Side-chain swaps in a nanobody against a DUF1428 protein

The target was a DUF1428 domain-containing protein from Alphaproteobacteria: MAFIDITVIPVRTADKAAYLEHSTLTTALFKAHGAVSVTETWGADVPEGKLTDFRRAVALQEGETVAVGWITWPDRATRDAGWEALMQDERMADVAPPFDGKRMIYGGFDLLSEV

The starting nanobody, numbered sequentially along its chain, was: EVQLVESGGGLVQAGESLRLSCAASGSKIKVLLWGWYRQPPGKQREGVAAILNNGKIKYAESVKGRFAISKANAKNTVYLQMNSLRPEDTAVYYCKVKFLFVDYWGQGTQVTVSS

Predicted complex (target, then binder):
């Protein structure tokens, strides 16, 4: 059963190109360690909610938007092994994210359904 | 959240030794890199030594053979043994811990080497 990691990241709109460059590098590393695919999206219609919203979830600041991405893994075991291998890969140690990682949120999800 | 506390700085004469330590506190931590950086007076912060999660160690050329980095995983503590100190080693020394997308820095400890 496929397993999905999802990220929600506040990124300065001025840094969109740097974010894409960073995403390209990290995608290659995830795929090298068993990910099937990586999808990145850039906030286009991210409305404010009454109770909560994507903006509040990451403490979004002026001049920023929300980037949402996900990593598709073939199964949970491959995903767990992939993350362990990434922690050993020195190419990850050289990655300099163009965003405030402390406000990034993430989680792992079982695929519930797909048409 | 991770907090880093450096200690062991001080005033020494050229040719003497100091041992810096950096204790990490917070959640249980899997790090990509433990590092020491320094900022000499009036200069930019520069890398000194690092241990990657795969055990590989790197040194700045200016400290090779004089400085040794090590860590005690059970104590979440990294050390910098500084031998044969020179006046040009005078700087504020900072501990750094890198996760996949987040860097944490200590407050710094002053090292002053008089001639």
């Amino acid at each position: 059963m496929a397993f999905i990691d999802i990220t929600v990241i506040p990124v300065r709109t001025a840094d969109k190109a740097a974010y894409l460059e960073h995403s390209t590098l990290t995608t290659a590393l995830f795929k090298a360690h068993g990910a099937v695919s990586v999808t990145e999206t850039w906030g286009a219609d991210v409305p404010e909610g009454k109770l909560t919203d994507f903006r509040r979830a990451v403490a979004l600041q002026e001049g920023e938007t929300v980037a949402v991405g996900w990593i598709t893994w073939p199964d949970r075991a491959t995903r767990d092994a992939g993350w362990e291998a990434l922690m050993q890969d020195e190419r990850m140690a050289d990655v300099a994210p163009p965003f405030d990682g402390k406000r990034m949120i993430y989680g792992g999800f079982d695929l519930l359904s797909e048409v | 959240e991770v907090q880093l506390v450096e200690s062991g700085g001080g005033l020494v004469q050229a040719g003497e030794s100091l041992r810096l330590s950096c204790a990490a506190s917070g959640s249980k931590i899997k790090v990509l890199l433990w590092g020491w950086y320094r900022q000499p007076p009036g200069k930019q912060r520069e890398g000194v030594a690092a241990i990657l999660n795969n055990g590989k160690i790197k040194y700045a050329e200016s400290v090779k053979g004089r400085f040794a980095i090590s860590k005690a995983n059970a104590k979440n503590t990294v050390y910098l043994q500084m031998n044969s100190l020179r006046p040009e080693d005078t700087a504020v020394y900072y501990c750094k811990v890198k996760f996949l997308f987040v860097d944490y820095w200590g407050q710094g400890t002053q090292v002053t080497v008089s001639s």

All structures and binding effects were computed, not measured.

1. In the modelling, L32->V appeared to be neutral for binding. In CDR1, L32 had rested against the target's M87, M92 and A93. The shorter valine kept both methionines, while the neighbouring binder residue L33 took up A93, which may have offset the loss. The starting sequence remained the working design.

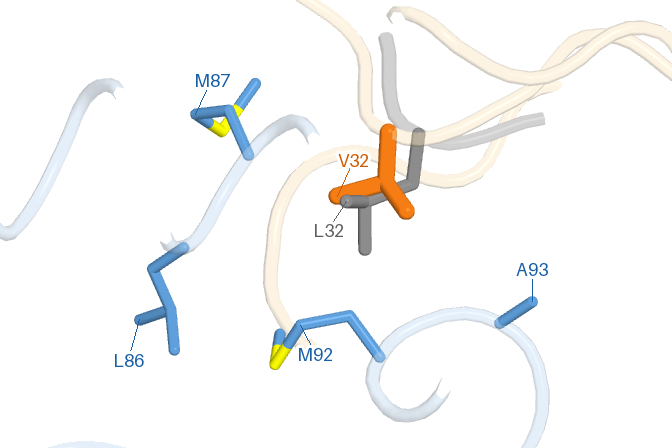
L32->V near target M87, M92 and A93, with the old side chain gray, the new one orange and target residues blue. Dashes in these pictures mark polar contacts in a single prediction; a bond that most other predictions lack is treated as absent in the text.

2. V102->A, in CDR3, was expected to leave the complex essentially unchanged. Valine had met the target's G101 and K102, whereas alanine reached only G101, suggesting that the K102 contact was worth little. The swap was not kept.

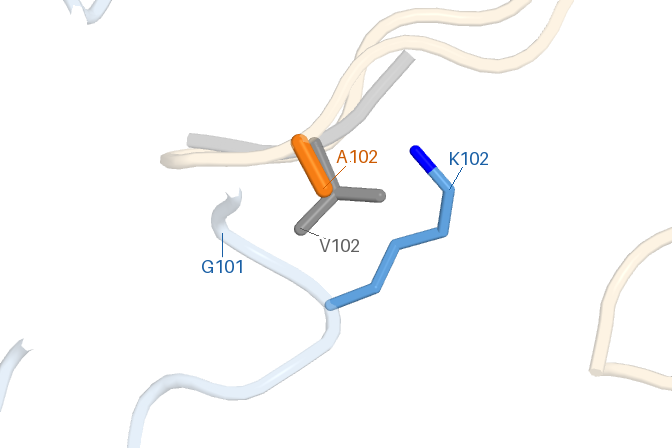
V102->A beside target G101 and K102.

3. N53->H + K56->D + K98->M + F101->Q seemed to diminish predicted affinity sharply and was discarded. No reliable pose emerged, so only the old contacts could be read. In CDR2, N53 had hydrogen-bonded to the target's M87 backbone, and K56 had formed a salt bridge with E90, which aspartate would be likely to repel. In CDR3, K98 had bonded to the target's V95 backbone, and F101 had lain among H22, M92, F99 and M104. No single swap could be blamed.

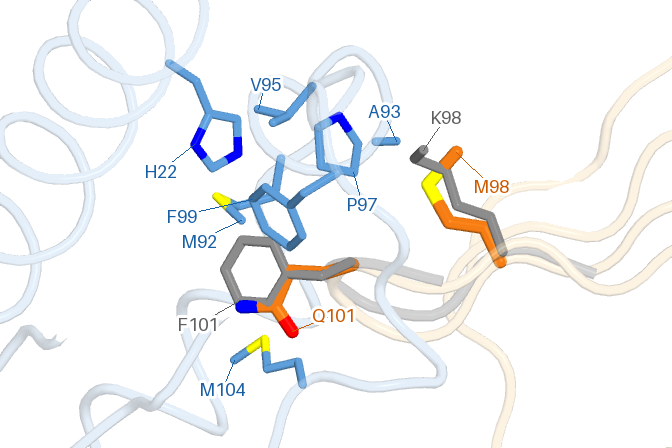
F101->Q and K98->M laid onto the earlier pose, near target H22, M92, V95, F99 and M104.

4. Due to K98->E alone, the predicted interaction was severely undermined, again without a dependable pose. Lysine had lain against the target's A93 and hydrogen-bonded to the V95 backbone. Glutamate cannot donate such a bond to a carbonyl, and it brings negative charge to an already acidic surface. Either could explain the result, and K98 stayed.

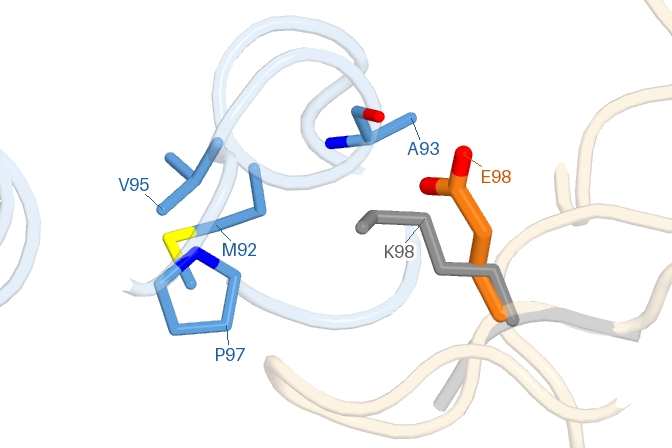
K98->E laid onto the earlier pose, near target A93 and V95.

5. The L33->V variant was predicted to bind about as well as the working design. Leucine in this CDR1 position had only grazed the target's A93. Valine sat more closely against it, but this small nonpolar contact apparently added little, and the swap was set aside.

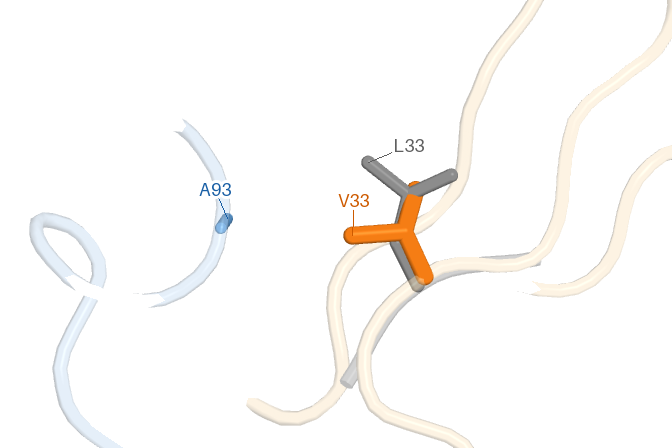
L33->V beside target A93.

6. By the calculation, K58->R appeared to boost binding. This CDR2 lysine had scarcely reached the target's E90 and D94, whereas arginine formed salt bridges with both. Its longer reach and broad guanidinium group probably let it span the acidic pair. This became the working design.

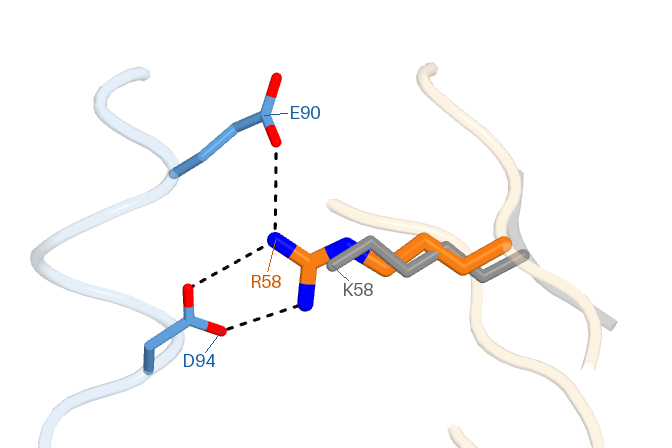
K58->R with target E90 and D94.

7. L32->Y + R58->N + D103->V + Y104->F was expected to weaken the complex greatly and was dropped. Its pose was too uncertain to interpret. Asparagine lacked the charge for R58's salt bridges, and tyrosine may have been too bulky for L32's place against the target's M87, M92 and A93. In CDR3, D103 had brushed the target's K102 and Y104 had leaned on it. The individual effects could not be separated.

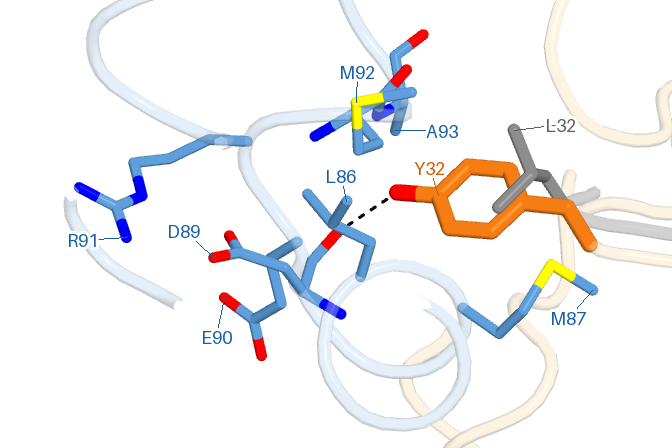
L32->Y near target M87, M92 and A93.

8. N53->R seemed to leave predicted affinity intact. Arginine exchanged the hydrogen bond to the target's M87 backbone for a salt bridge with E84 and side-chain contact with M87 and Q88. However, the binder's L100 lost the target's M87 and its F101 lost M92, perhaps cancelling the gain. The swap was not adopted.

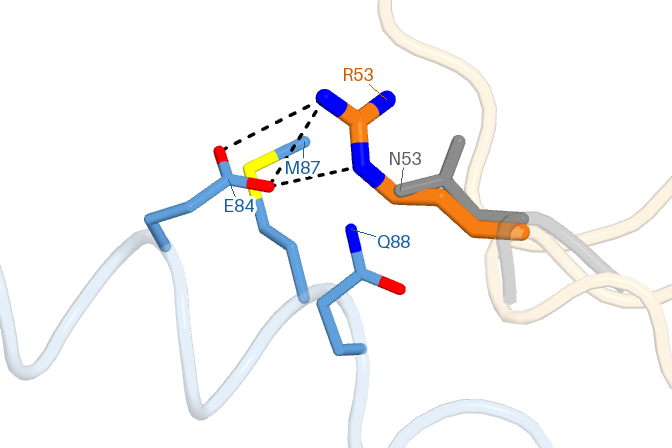
N53->R with target E84, M87 and Q88.

9. Due to L52->Q, the modelled interaction was weakened. This CDR2 leucine had lain against the target's E90 and A93. Glutamine kept only A93, and the binder's R58 also lost its salt bridge with E90. The nonpolar leucine may therefore have helped hold E90 in position, and it was retained.

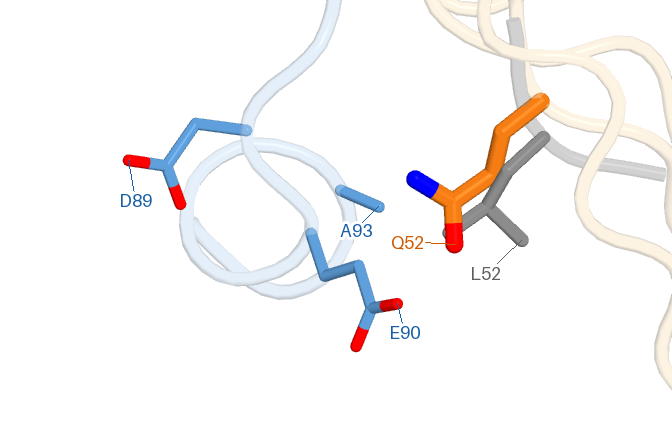
L52->Q near target E90 and A93.

10. The R58->Y variant was a weaker predicted binder than the working design. Tyrosine offered a hydrogen bond to the target's E90 in place of salt bridges with E90 and D94. The binder's L32 and L100 also slipped from the target's A93 and M92, respectively. A neutral hydroxyl seemed a poor substitute for positive charge, so R58 stayed.

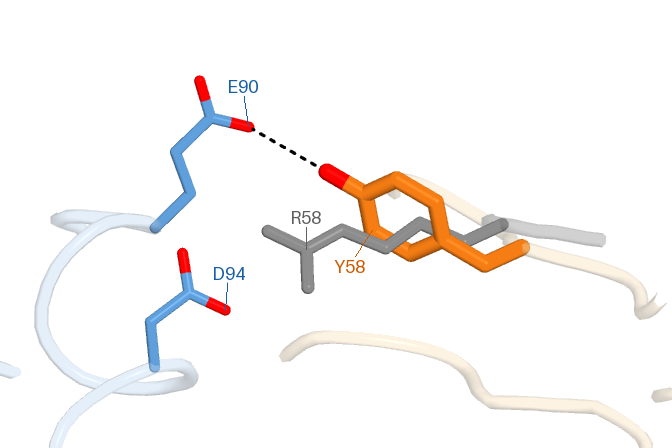
R58->Y with target E90 and D94.

11. In the modelling, K30->Y appeared to make little difference to binding. This CDR1 lysine, paired with the target's E84 at the start, only skimmed M87 in the working design. Tyrosine settled against M87, but the binder's L100 lost that same residue, while F101 gained the target's P97. Contacts seemed merely redistributed, and the swap was left out.

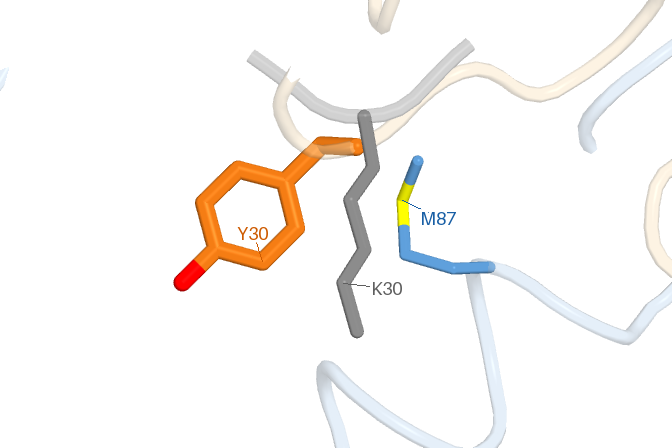
K30->Y beside target M87.

12. N53->Y was expected to strengthen the complex. In place of asparagine's bond to the target's M87 backbone, tyrosine hydrogen-bonded to E84 and lay along E84, M87 and Q88, although the binder's L100 and F101 both lost M92. Arginine had reached the same residues without benefit, so the advantage plausibly came from a flat, rigid ring covering the helix. This became the working design.

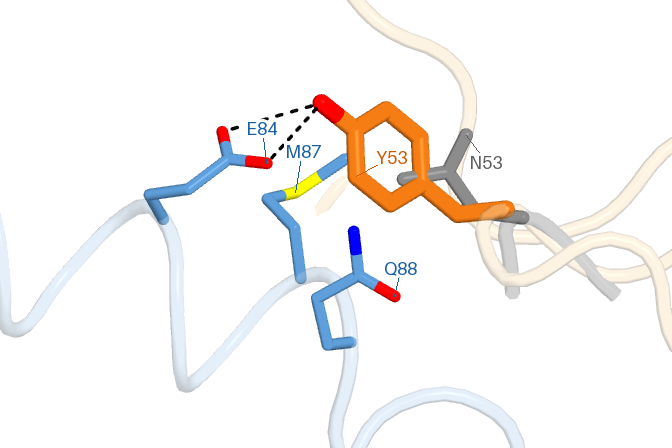
N53->Y with target E84, M87 and Q88.

13. K30->D seemed to leave computed affinity much as it was. In the working design, lysine was again salt-bridged to the target's E84. Aspartate gave this up and hardly reached M87, while the binder's L100 regained the target's M92. Tolerance of a charge reversal suggested that the bridge was dispensable. The swap was not kept.

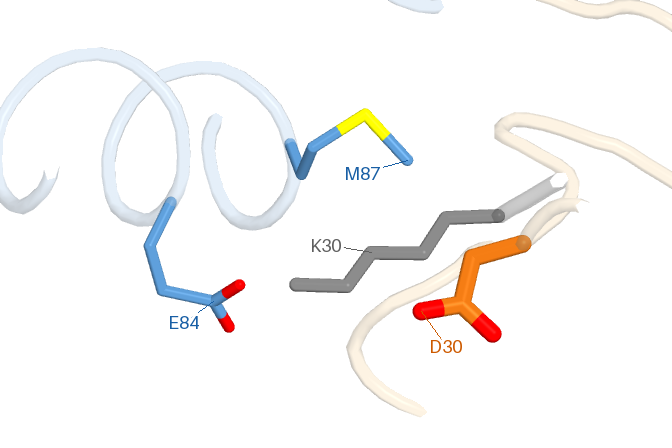
K30->D near target E84 and M87.

14. With L33->K, the predicted interaction was largely undisturbed. Where leucine had made only glancing contact with the target's A93, lysine hydrogen-bonded to its backbone and formed a salt bridge with D94. The contacts did not explain why this brought no gain. The working design stood.

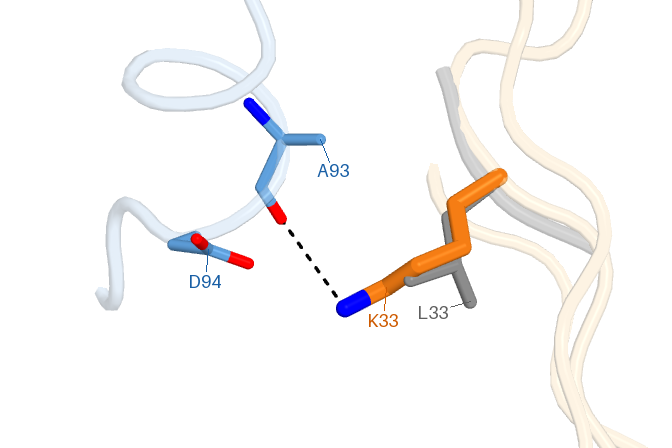
L33->K with target A93 and D94.

15. The Y53->S variant was predicted to bind more weakly than the working design. Serine restored the hydrogen bond to the target's M87 backbone, and the binder's F101 recovered M92, but the ring's contacts with E84, M87 and Q88 were gone. This supported the inference that covering the helix mattered more than the backbone bond. Y53 stayed.

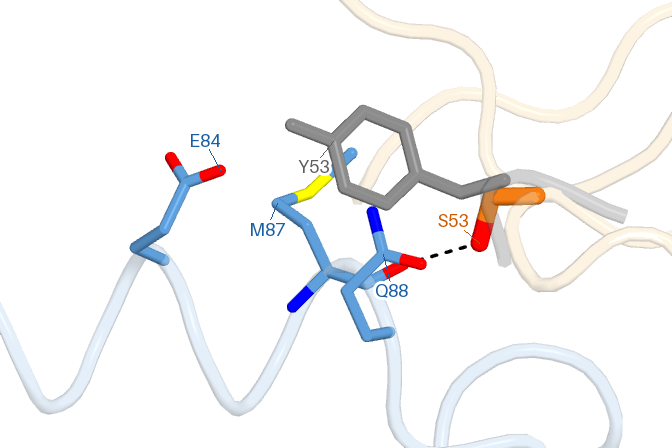
Y53->S near target E84, M87 and Q88.

16. By the calculation, N54->Y + R58->F + K98->L + Y104->E appeared to compromise binding severely, leaving no trustworthy pose. In CDR2, N54 had bonded to the target's Q88 backbone and R58 had paired with D94. In CDR3, K98 had bonded to the V95 backbone and Y104 had rested on the target's K102. Losing the charges at 58 and 98 was a plausible cause, given earlier single swaps, but was not isolated here. The design was discarded.

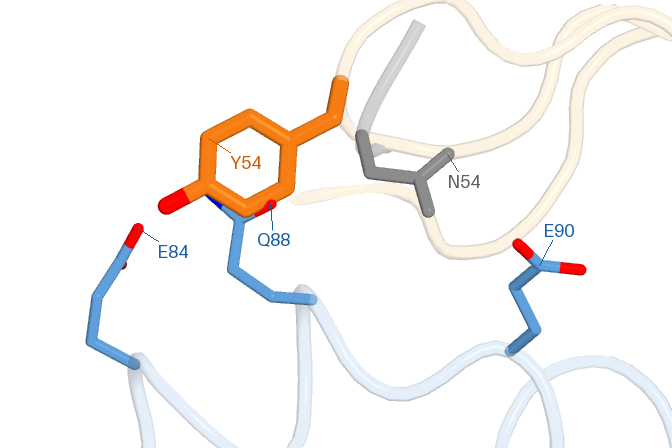
N54->Y laid onto the earlier pose, near target E84, Q88 and E90.

17. D103->E was expected to leave the complex about the same. Both acids stayed at the fringe of the target's K102, so the extra methylene apparently found nothing useful to reach. D103 was retained.

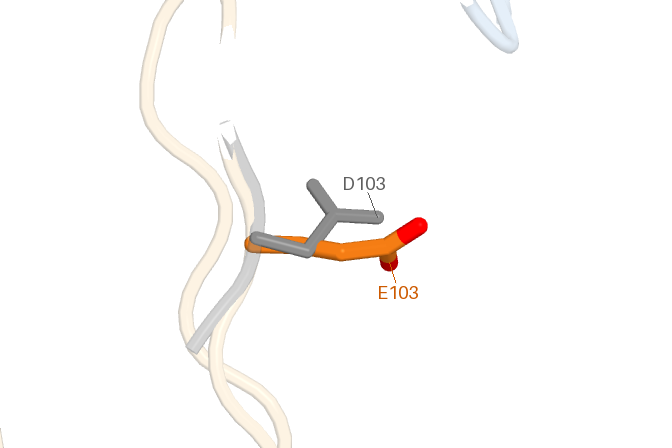
D103->E, with no target residue close enough to be drawn.

18. L32->I + L33->K + L100->M + V102->G seemed to enhance predicted affinity. Isoleucine met the target's M87 and A93 rather than M87 and M92, and K33 again engaged the A93 backbone and D94. In CDR3, L100 had touched the target's W83 and M87, and the longer, flexible methionine added F30 and L86. Glycine relinquished valine's contacts with the target's G101 and K102, possibly freeing the loop to resettle. Elsewhere, the binder's K30, F99 and F101 gained the target's M87, Y106 and T7, respectively, while N54 lost Q88. Fuller hydrophobic packing was a plausible explanation, but no swap could be credited individually, and L33->K alone had been neutral. All four entered the working design.

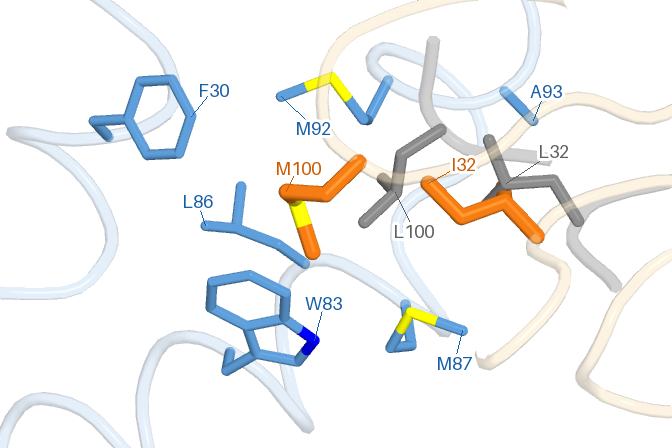
L100->M and L32->I among target F30, W83, L86, M87, M92 and A93.

19. Due to M100->R, the predicted interaction was undermined. Methionine had nestled among the target's F30, W83, L86 and M87. Arginine kept only W83 and brought its charge close to the target's R79, while the binder's F101 lost F30. Repulsion and poorer filling of a nonpolar pocket probably both contributed, and M100 stayed.

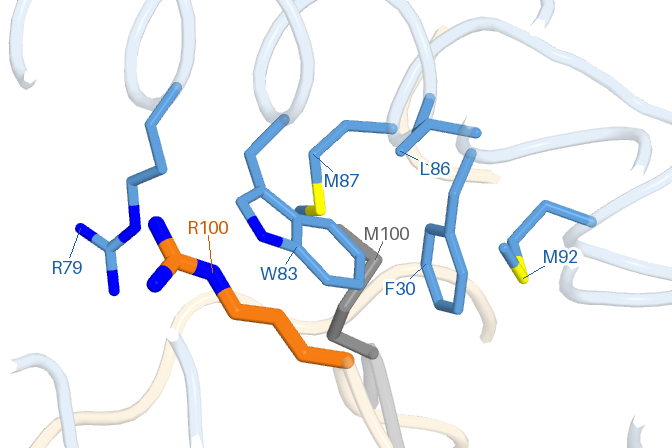
M100->R among target F30, R79, W83, L86 and M87.

The best design overall was design 18, carrying L32->I + L33->K + N53->Y + K58->R + L100->M + V102->G. It had a confidently modelled interface and was predicted to bind far better than the starting nanobody. Its sequence was: EVQLVESGGGLVQAGESLRLSCAASGSKIKVIKWGWYRQPPGKQREGVAAILYNGKIRYAESVKGRFAISKANAKNTVYLQMNSLRPEDTAVYYCKVKFMFGDYWGQGTQVTVSS

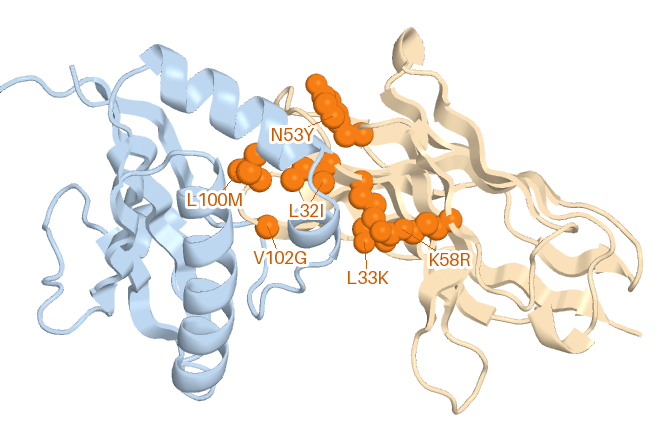
The final complex, with the target pale blue, the binder pale orange and side chains that differ from the start as orange spheres.

The predictions favored a binder that combined nonpolar packing by CDR3 with positive charge toward the target's acidic residues. Binder position 100 suited a hydrophobic side chain, finally methionine, among the target's F30, W83, L86 and M87. Beside it, F101 ended up against the target's D5, T7, F30, I71, W83, M104 and Y106, although it was never swapped alone. CDR2 did best with tyrosine at 53 along the target's E84, M87 and Q88, leucine at 52 against E90 and A93, and arginine at 58 spanning E90 and D94, with K56 also pairing with E90. Lysine at 98, bonded to the target's V95 backbone, looked especially important, since every design that replaced it fared far worse.

Binder positions 30, 33, 102 and 103 tolerated the single swaps tried, and 32 accepted aliphatic residues. The predictions argued against an acid at 98, positive charge at 100 near the target's R79, a polar replacement for L52, a small residue at 53 and loss of the charge at 58. A new salt bridge did not by itself guarantee a predicted gain.